Student: The target is a fluoroacetyl-CoA thioesterase from Nitrososphaerota, possibly just one domain of it.

Target sequence: MKFDIKKGAKYDRRIKVEHNQTTSFLWEGENVFSTPSMISEMEETCRLLLKEQFLKSKPDWDSVGTIVDVKHIAATPVGAEILLKAEVIETDARRILFKVSAEDRLELIGEGRHERFIINIPRFKERFYQKVKRLDNLKNPNPN

Starting minibinder, 76 residues: QKDYTIDPSYDIDDDDDDDNTASFLFMAFDEDGNLADYSFLRVRKSSGAGPFTEEDLPELFLFFVERFLELLLALQ

A model of the two together, with the target as the first chain:
């Protein structure tokens, strides 16, 4: 399968920080956009870049994240708008390297690199359920 | 069906005056001991973002493990 991913392809998305995306901050009563949530939103931005621009005609194909290398630069409160940006900077068959960034309305809050690996969903499901079956056999041994 | 040996490692550096870093690395080795693939997460936090919290680090680790397992299943 050839996907013809274009180096330099870009995708932007806007989110609003929800309460369930926050963690405690330095003082009581304040919660801020968590580092795991920022990473999750950066990954989703890269996934959507591929899905919407290169995999739209290939519904059985998606991607998984393999490398995350990012810096969380500034704190952002609940309810703030975040602009996420992704750009394809390298491709190698099914491995796609992105640069990513996140900014609130005042400043850059995070940036870095992310790698995704393009997968076939039906094949992935088959392998997963084979593993579930193998694990289930270990949990339920022969009758006593 | 191929089996892989997984070798996880991590390093957390939370020095007060420098960027705090959490790094997670998983390496998958085939039956011959050759490196088949790897996955890593490295996150650095500037002082403006605050320190890593007790909630952040386990969540980052779980997130990383889930993504790595998905890659291993795809390799098989």
């Amino acid at each position: 399968m050839k996907f013809d991913i274009k180096k330099g392809a870009k995708y932007d998305r806007r989110i609003k920080v929800e309460h369930n995306q926050t963690t405690s901050f330095l003082w009581e009563g304040e919660n801020v956009f968590s580092t795991p949530s920022m990473i999750s939103e950066m990954e989703e931005t890269c996934r959507l870049l591929l899905k919407e621009q290169f995999l739209k005609s290939k519904p059985d194909w998606d991607s998984v994240g393999t490398i995350v290398d990012v810096k969380h630069i500034a704190a952002t409160p609940v309810g703030a708008e975040i602009l996420l940006k992704a750009e394809v900077i390298e491709t190698d068959a099914r491995r796609i390297l992105f640069k990513v960034s996140a900014e609130d309305r005042l400043e850059l809050i995070g940036e870095g690199r992310h790698e995704r690996f393009i997968i076939n969903i039906p094949r992935f499901k088959e392998r997963f359920y084979q593993k579930v079956k193998r694990l289930d056999n270990l949990k339920n041994p022969n009758p006593n | 069906q191929k089996d892989y040996t997984i070798d996880p490692s991590y390093d957390i550096d939370d020095d007060d005056d420098d960027d705090n870093t959490a790094s997670f690395l998983f390496m998958a080795f085939d039956e011959d001991g050759n490196l088949a693939d790897y996955s890593f997460l490295r996150v650095r936090k500037s002082s403006g973002a605050g320190p890593f919290t007790e909630e952040d680090l386990p969540e980052l680790f779980l997130f990383f493990v889930e993504r790595f397992l998905e890659l291993l299943l795809a390799l098989q």

Where is the site?

Tutor: It spans the target's strand from Val64 to His72, a helix carrying Pro36, Ile39 and Glu43, the region around Thr23, and a patch including Phe117, Phe124 and Arg127. Structures and outcomes alike are computed predictions, with no lab measurement behind them.

Student: I'll name binder residues first, then their target partners. Phe40, in the binder's third strand, pairs its backbone with Thr66 and Val68 and rests against Ile67 and Asp69. Arg67, in the binder's helix, forms a salt bridge with Glu43 and touches Gly65. Does F40I + R67Q compromise predicted recognition?

Tutor: Yes, severely, leaving no reliable binding pose. Glutamine lacks the charge for that bridge, though the smaller isoleucine may also contribute. The starting sequence remains the working design.

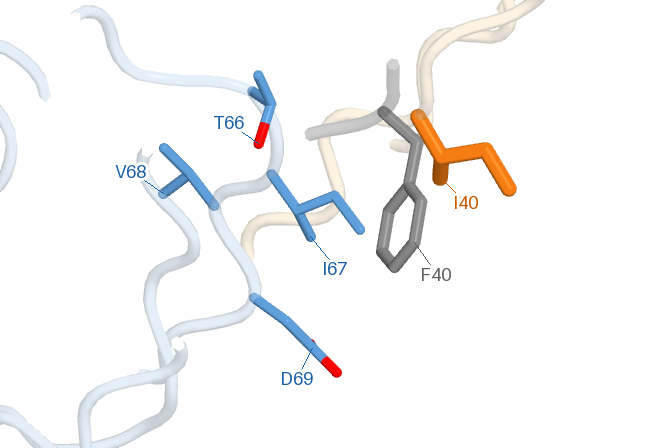
F40I beside target Thr66 to Asp69, with the old side chain gray, the new one orange and target residues blue. Dashes in these pictures mark polar contacts in a single prediction; some don't hold up in repeat predictions, and the text doesn't count them.

Student: Helix residue Asp56 lies against Pro36, and Arg67 pairs with Glu43. Does D56A + R67I improve predicted binding?

Tutor: No, it makes it much worse, and the model cannot confidently place the binder. Losing the bridge is again a plausible cause, although alanine also removes a polar group.

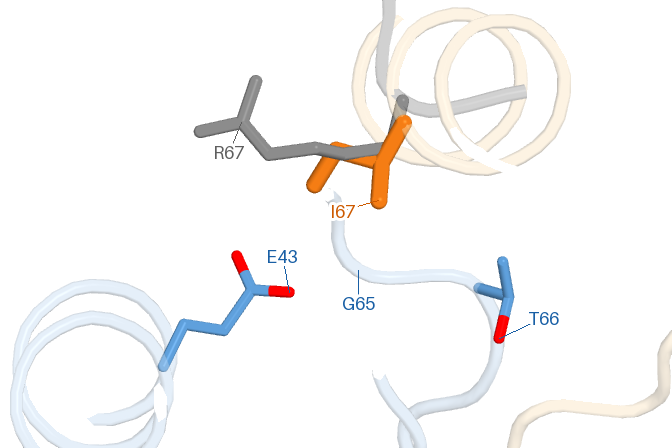
R67I near target Glu43, Gly65 and Thr66.

Student: In the helix, Glu55 hydrogen-bonds to Thr23 and Ser24, while Glu59 contacts Pro36. How does predicted affinity change with E55D + E59L?

Tutor: It falls sharply, with no dependable pose. Aspartate may be too short for those bonds, or leucine may be ill suited to a position that held a polar residue.

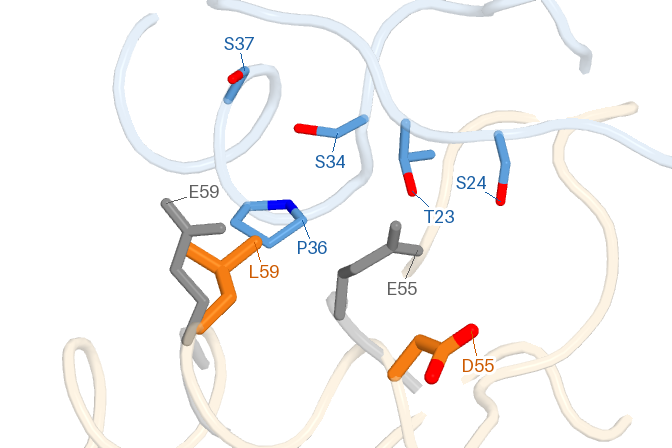
E55D + E59L near target Thr23, Ser24 and Pro36.

Student: Strand residue Arg44 bridges to Asp69, touches Lys71 and pairs its backbone with Val70 and His72. Glu55 bonds to Thr23 and Ser24. Does R44Q + E55H compromise predicted recognition?

Tutor: No, it is essentially unaffected, and the working design stays. Gln44 loses only the bridge, while His55 just grazes Thr23. Those side-chain bonds seem dispensable, which casts suspicion on E59L in the previous variant.

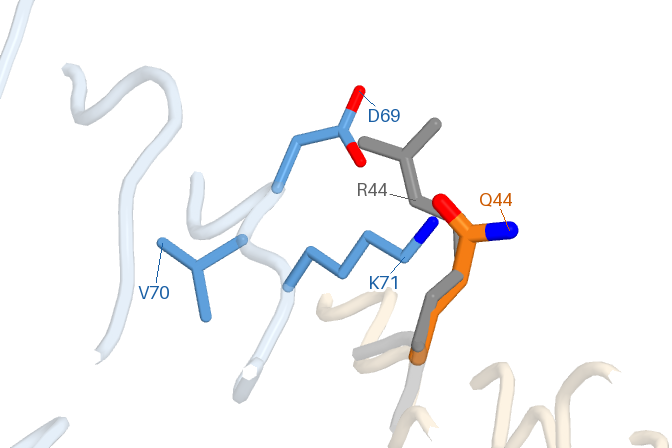
R44Q beside target Asp69, Val70 and Lys71.

Student: Strand residue Leu41 sits against Val68, and Arg67 pairs with Glu43. Does L41N + R67E improve predicted binding?

Tutor: No, it becomes far worse, and no convincing complex emerges. Glu67 would face another negative charge at Glu43, and asparagine offers Val68 less nonpolar surface.

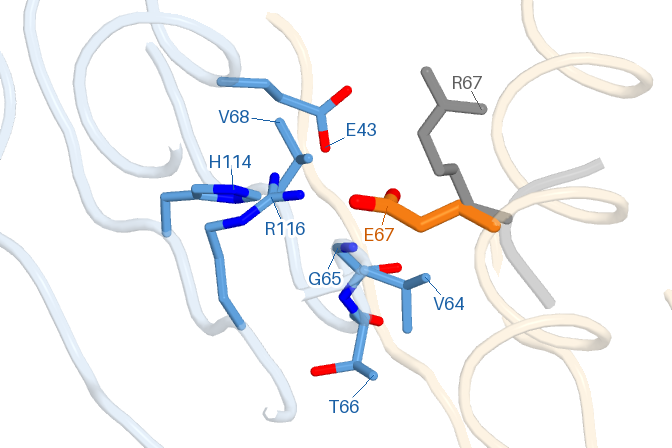
R67E near target Glu43, Val64 and Gly65.

Student: Leu41 contacts Val68, and Glu59 contacts Pro36. What happens to predicted affinity with L41H + E59Q?

Tutor: It rises, and this becomes the working design. His41 lies against Ile67 and Val68 and hydrogen-bonds to the Val68 backbone, while Gln59 stays on Pro36. Binder Phe64 and Leu75 reach Val68 and Phe117, though the strand loses its bonds to Thr66. Histidine's ability to both pack and bond may help, but the credit is shared.

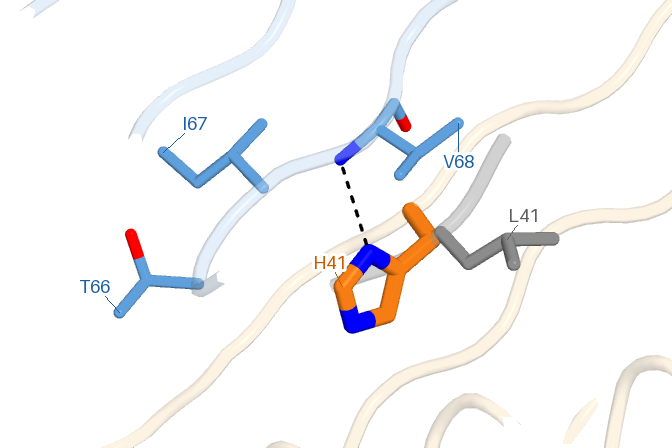
L41H beside target Thr66, Ile67 and Val68.

Student: Loop residue Gly50 brushes Phe25, and Gln59 rests on Pro36. Does G50D + Q59H compromise predicted recognition?

Tutor: Yes, badly, and the pose becomes uncertain. The loop may need glycine's flexibility, or histidine may fit poorly against Pro36.

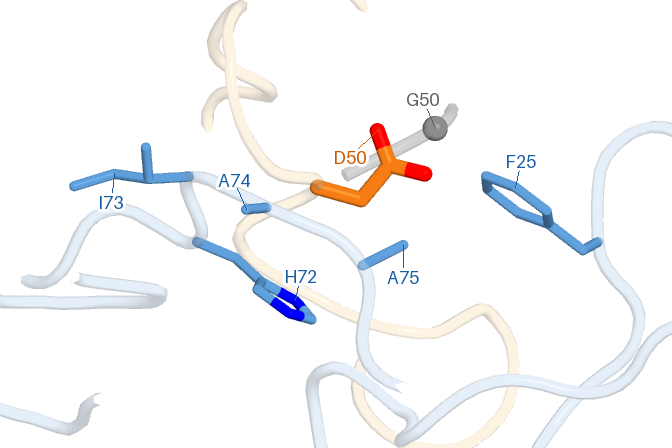
G50D near target Phe25, His72 and Ala74.

Student: Asp56 now only skims Thr23, Thr35 and Pro36, while Glu70, farther along the helix, touches Phe124. Does D56E + E70L improve predicted binding?

Tutor: Yes, and both are carried forward. Glu56 contacts Thr23, Ser34 and Pro36 and hydrogen-bonds to the Thr35 backbone. Leu70 meets Val64 and Phe124. Longer reach at one position and a nonpolar match at the other could each help.

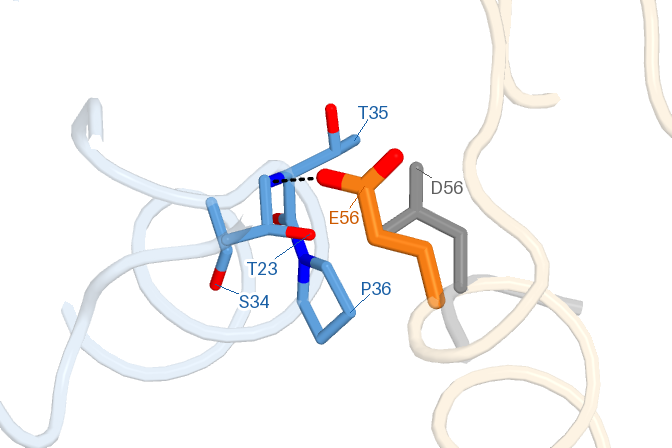
D56E beside target Thr23, Ser34, Thr35 and Pro36.

Student: Arg44 bridges to Asp69, and Arg67 to Glu43. Describe the change in predicted affinity from R44E + R67Y.

Tutor: It falls. Glu44 keeps the backbone pairing and bridges to Lys71 instead. Tyr67 hydrogen-bonds to Glu43, but binder Phe63 shifts from Ile39 and Ser40 to Pro36. A neutral bond may be a poor substitute for the charge pair at Glu43.

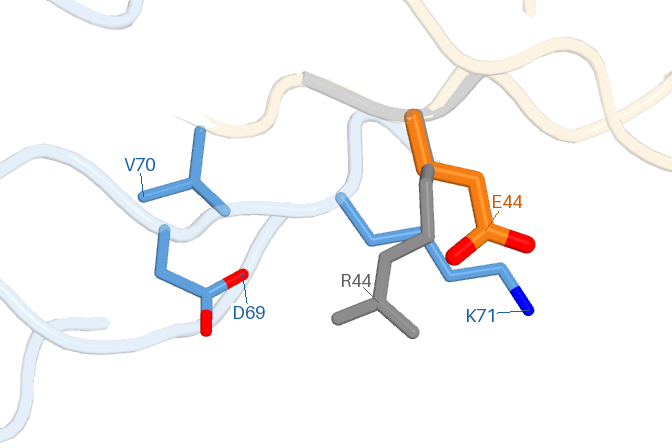
R44E beside target Asp69, Val70 and Lys71.

Student: Lys45, at the strand's end, touches and hydrogen-bonds to Thr35. Glu56 bonds to that residue's backbone. Does K45G + E56R compromise predicted recognition?

Tutor: Yes, heavily, with no trustworthy pose. Both links to Thr35 are probably disrupted: glycine has no side chain, and arginine is bulkier than glutamate and oppositely charged.

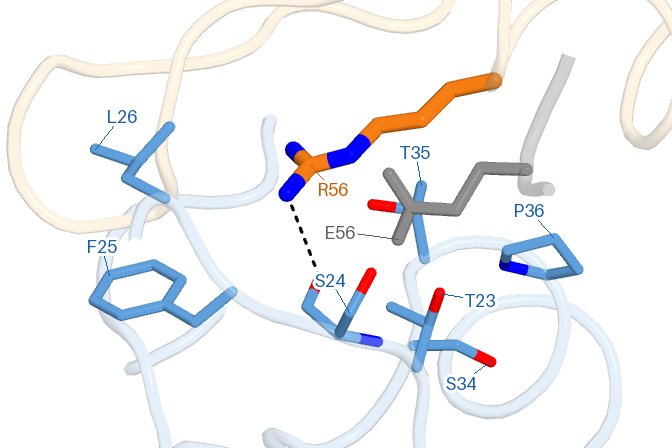
E56R near target Thr23, Ser34, Thr35 and Pro36.

Student: Again Arg44 pairs with Asp69, and Arg67 with Glu43. Does R44F + R67I improve predicted binding?

Tutor: No, it makes it much worse. Phe44 retains the backbone pairing and Ile67 touches Gly65, but both bridges vanish, as does binder Asp19's bridge to Lys71. Since glutamine is tolerated at 44, I suspect losing Arg67, though the aromatic ring may hurt too.

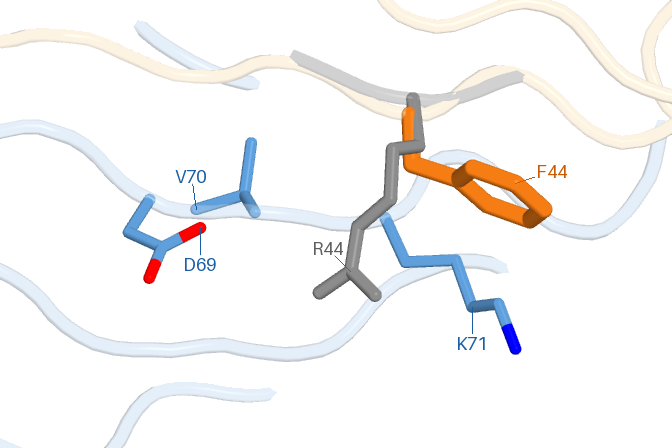
R44F beside target Asp69, Val70 and Lys71.

Student: Terminal Gln1 has glancing contact with Gln130 and Arg134, and strand residue Val43 sits on Ile39. How does predicted affinity respond to Q1R + V43A?

Tutor: It drops steeply, and the binder has no clear placement. Alanine probably leaves a gap at Ile39, although Arg1 might also repel Arg134.

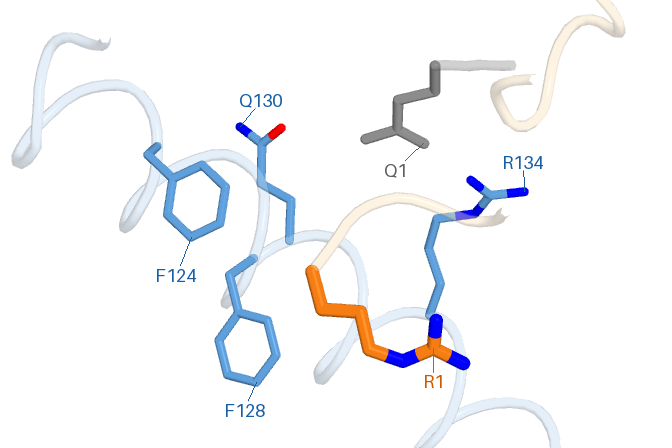
Q1R near target Gln130 and Arg134.

Student: Asp37, at the strand's start, hardly reaches Arg95. Leu73, late in the helix, contacts Phe124 and bonds through its backbone to Arg127. Does D37E + L73E compromise predicted recognition?

Tutor: No, it improves, and this becomes the working design. Glu37 has no consistent partner. Glu73 leaves Phe124, keeps the backbone bond and lies against Arg127. Opposite charges may help, but no salt bridge appears there, so the contacts explain little.

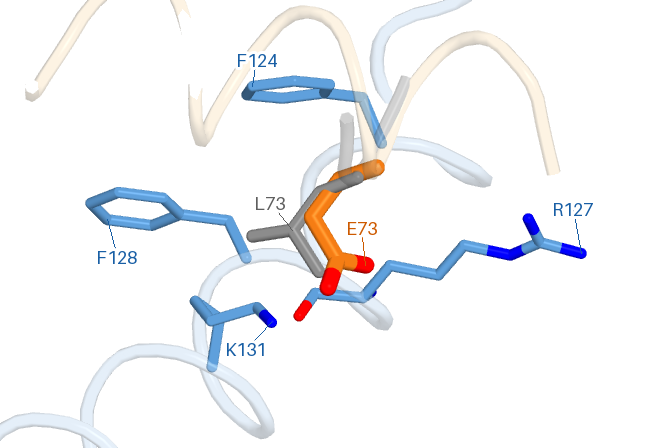
L73E beside target Phe124, Arg127 and Lys131.

Student: Arg42 and Arg44 both bridge to Asp69, and their backbones pair with Val68, Val70 and His72. Does R42K + R44Q improve predicted binding?

Tutor: No, it's roughly neutral, so neither is kept. Both bridges disappear while the backbone bonds persist, suggesting that strand pairing matters more here than charge.

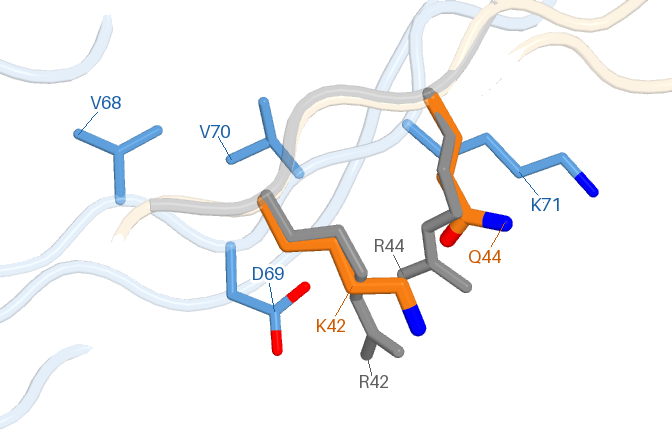
R42K + R44Q beside target Val68 to Lys71.

Student: In the helix, Phe63 covers Ile39, Ser40 and Glu43, and Ala74 nestles against Phe117 and Phe124. What does F63R + A74S do to predicted affinity?

Tutor: It falls a long way, without a credible pose. Both replacements put polar groups against nonpolar surfaces, and arginine may be particularly costly beside Ile39.

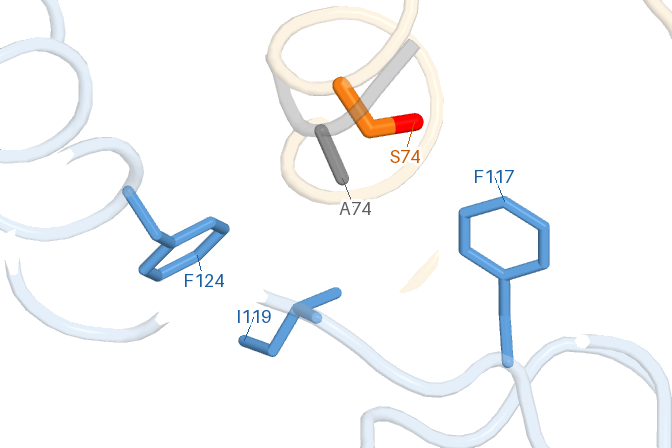
A74S near target Phe117, Ile119 and Phe124.

Student: Loop residue Asp19 bridges to Lys71, and Ala74 contacts Phe117 and Phe124. Does D19N + A74S compromise predicted recognition?

Tutor: No, it is about the same, and the working design stays. Asn19 hydrogen-bonds to Lys71, and Ser74 touches Ile119 instead. Serine's tolerance here points to F63R as the main problem in the previous variant.

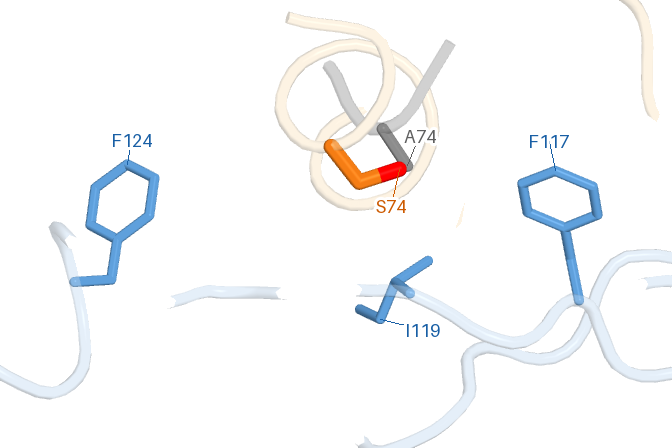
A74S beside target Phe117, Ile119 and Phe124.

Student: Which design comes out best?

Tutor: The one carrying D37E + L41H + D56E + Q59 in place of Glu59, along with E70L + L73E. Its interface is confidently modelled, and its predicted binding is far better than the starting design's.

Final sequence: QKDYTIDPSYDIDDDDDDDNTASFLFMAFDEDGNLAEYSFHRVRKSSGAGPFTEEELPQLFLFFVERFLLLLEALQ

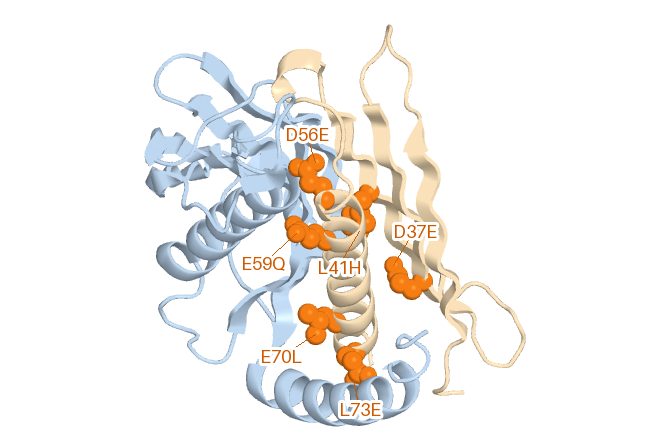
The final complex, with the target pale blue, the binder pale orange and side chains that differ from the start as orange spheres.

Student: What does this target want from a binder?

Tutor: The predictions favor a strand whose backbone, at binder positions 42 to 46, pairs with target Val68, Val70 and His72. Salt bridges to Asp69 and Lys71 appear optional. They also favor binder Arg67 opposite target Glu43, since every variant replacing it fares worse, and nonpolar side chains at 43 and 63 against Ile39 and at 70 against Val64 and Phe124.

Among polar contacts, they favor binder His41 at target Val68, Lys45 and Glu56 at Thr35, Gln59 at Pro36, and Glu73 beside Arg127. They disfavor shrinking binder Val43, charging position 63, putting leucine or histidine at 59, and disturbing Gly50 or the links to target Thr35. Because the replacements come in pairs, each of these preferences remains an inference.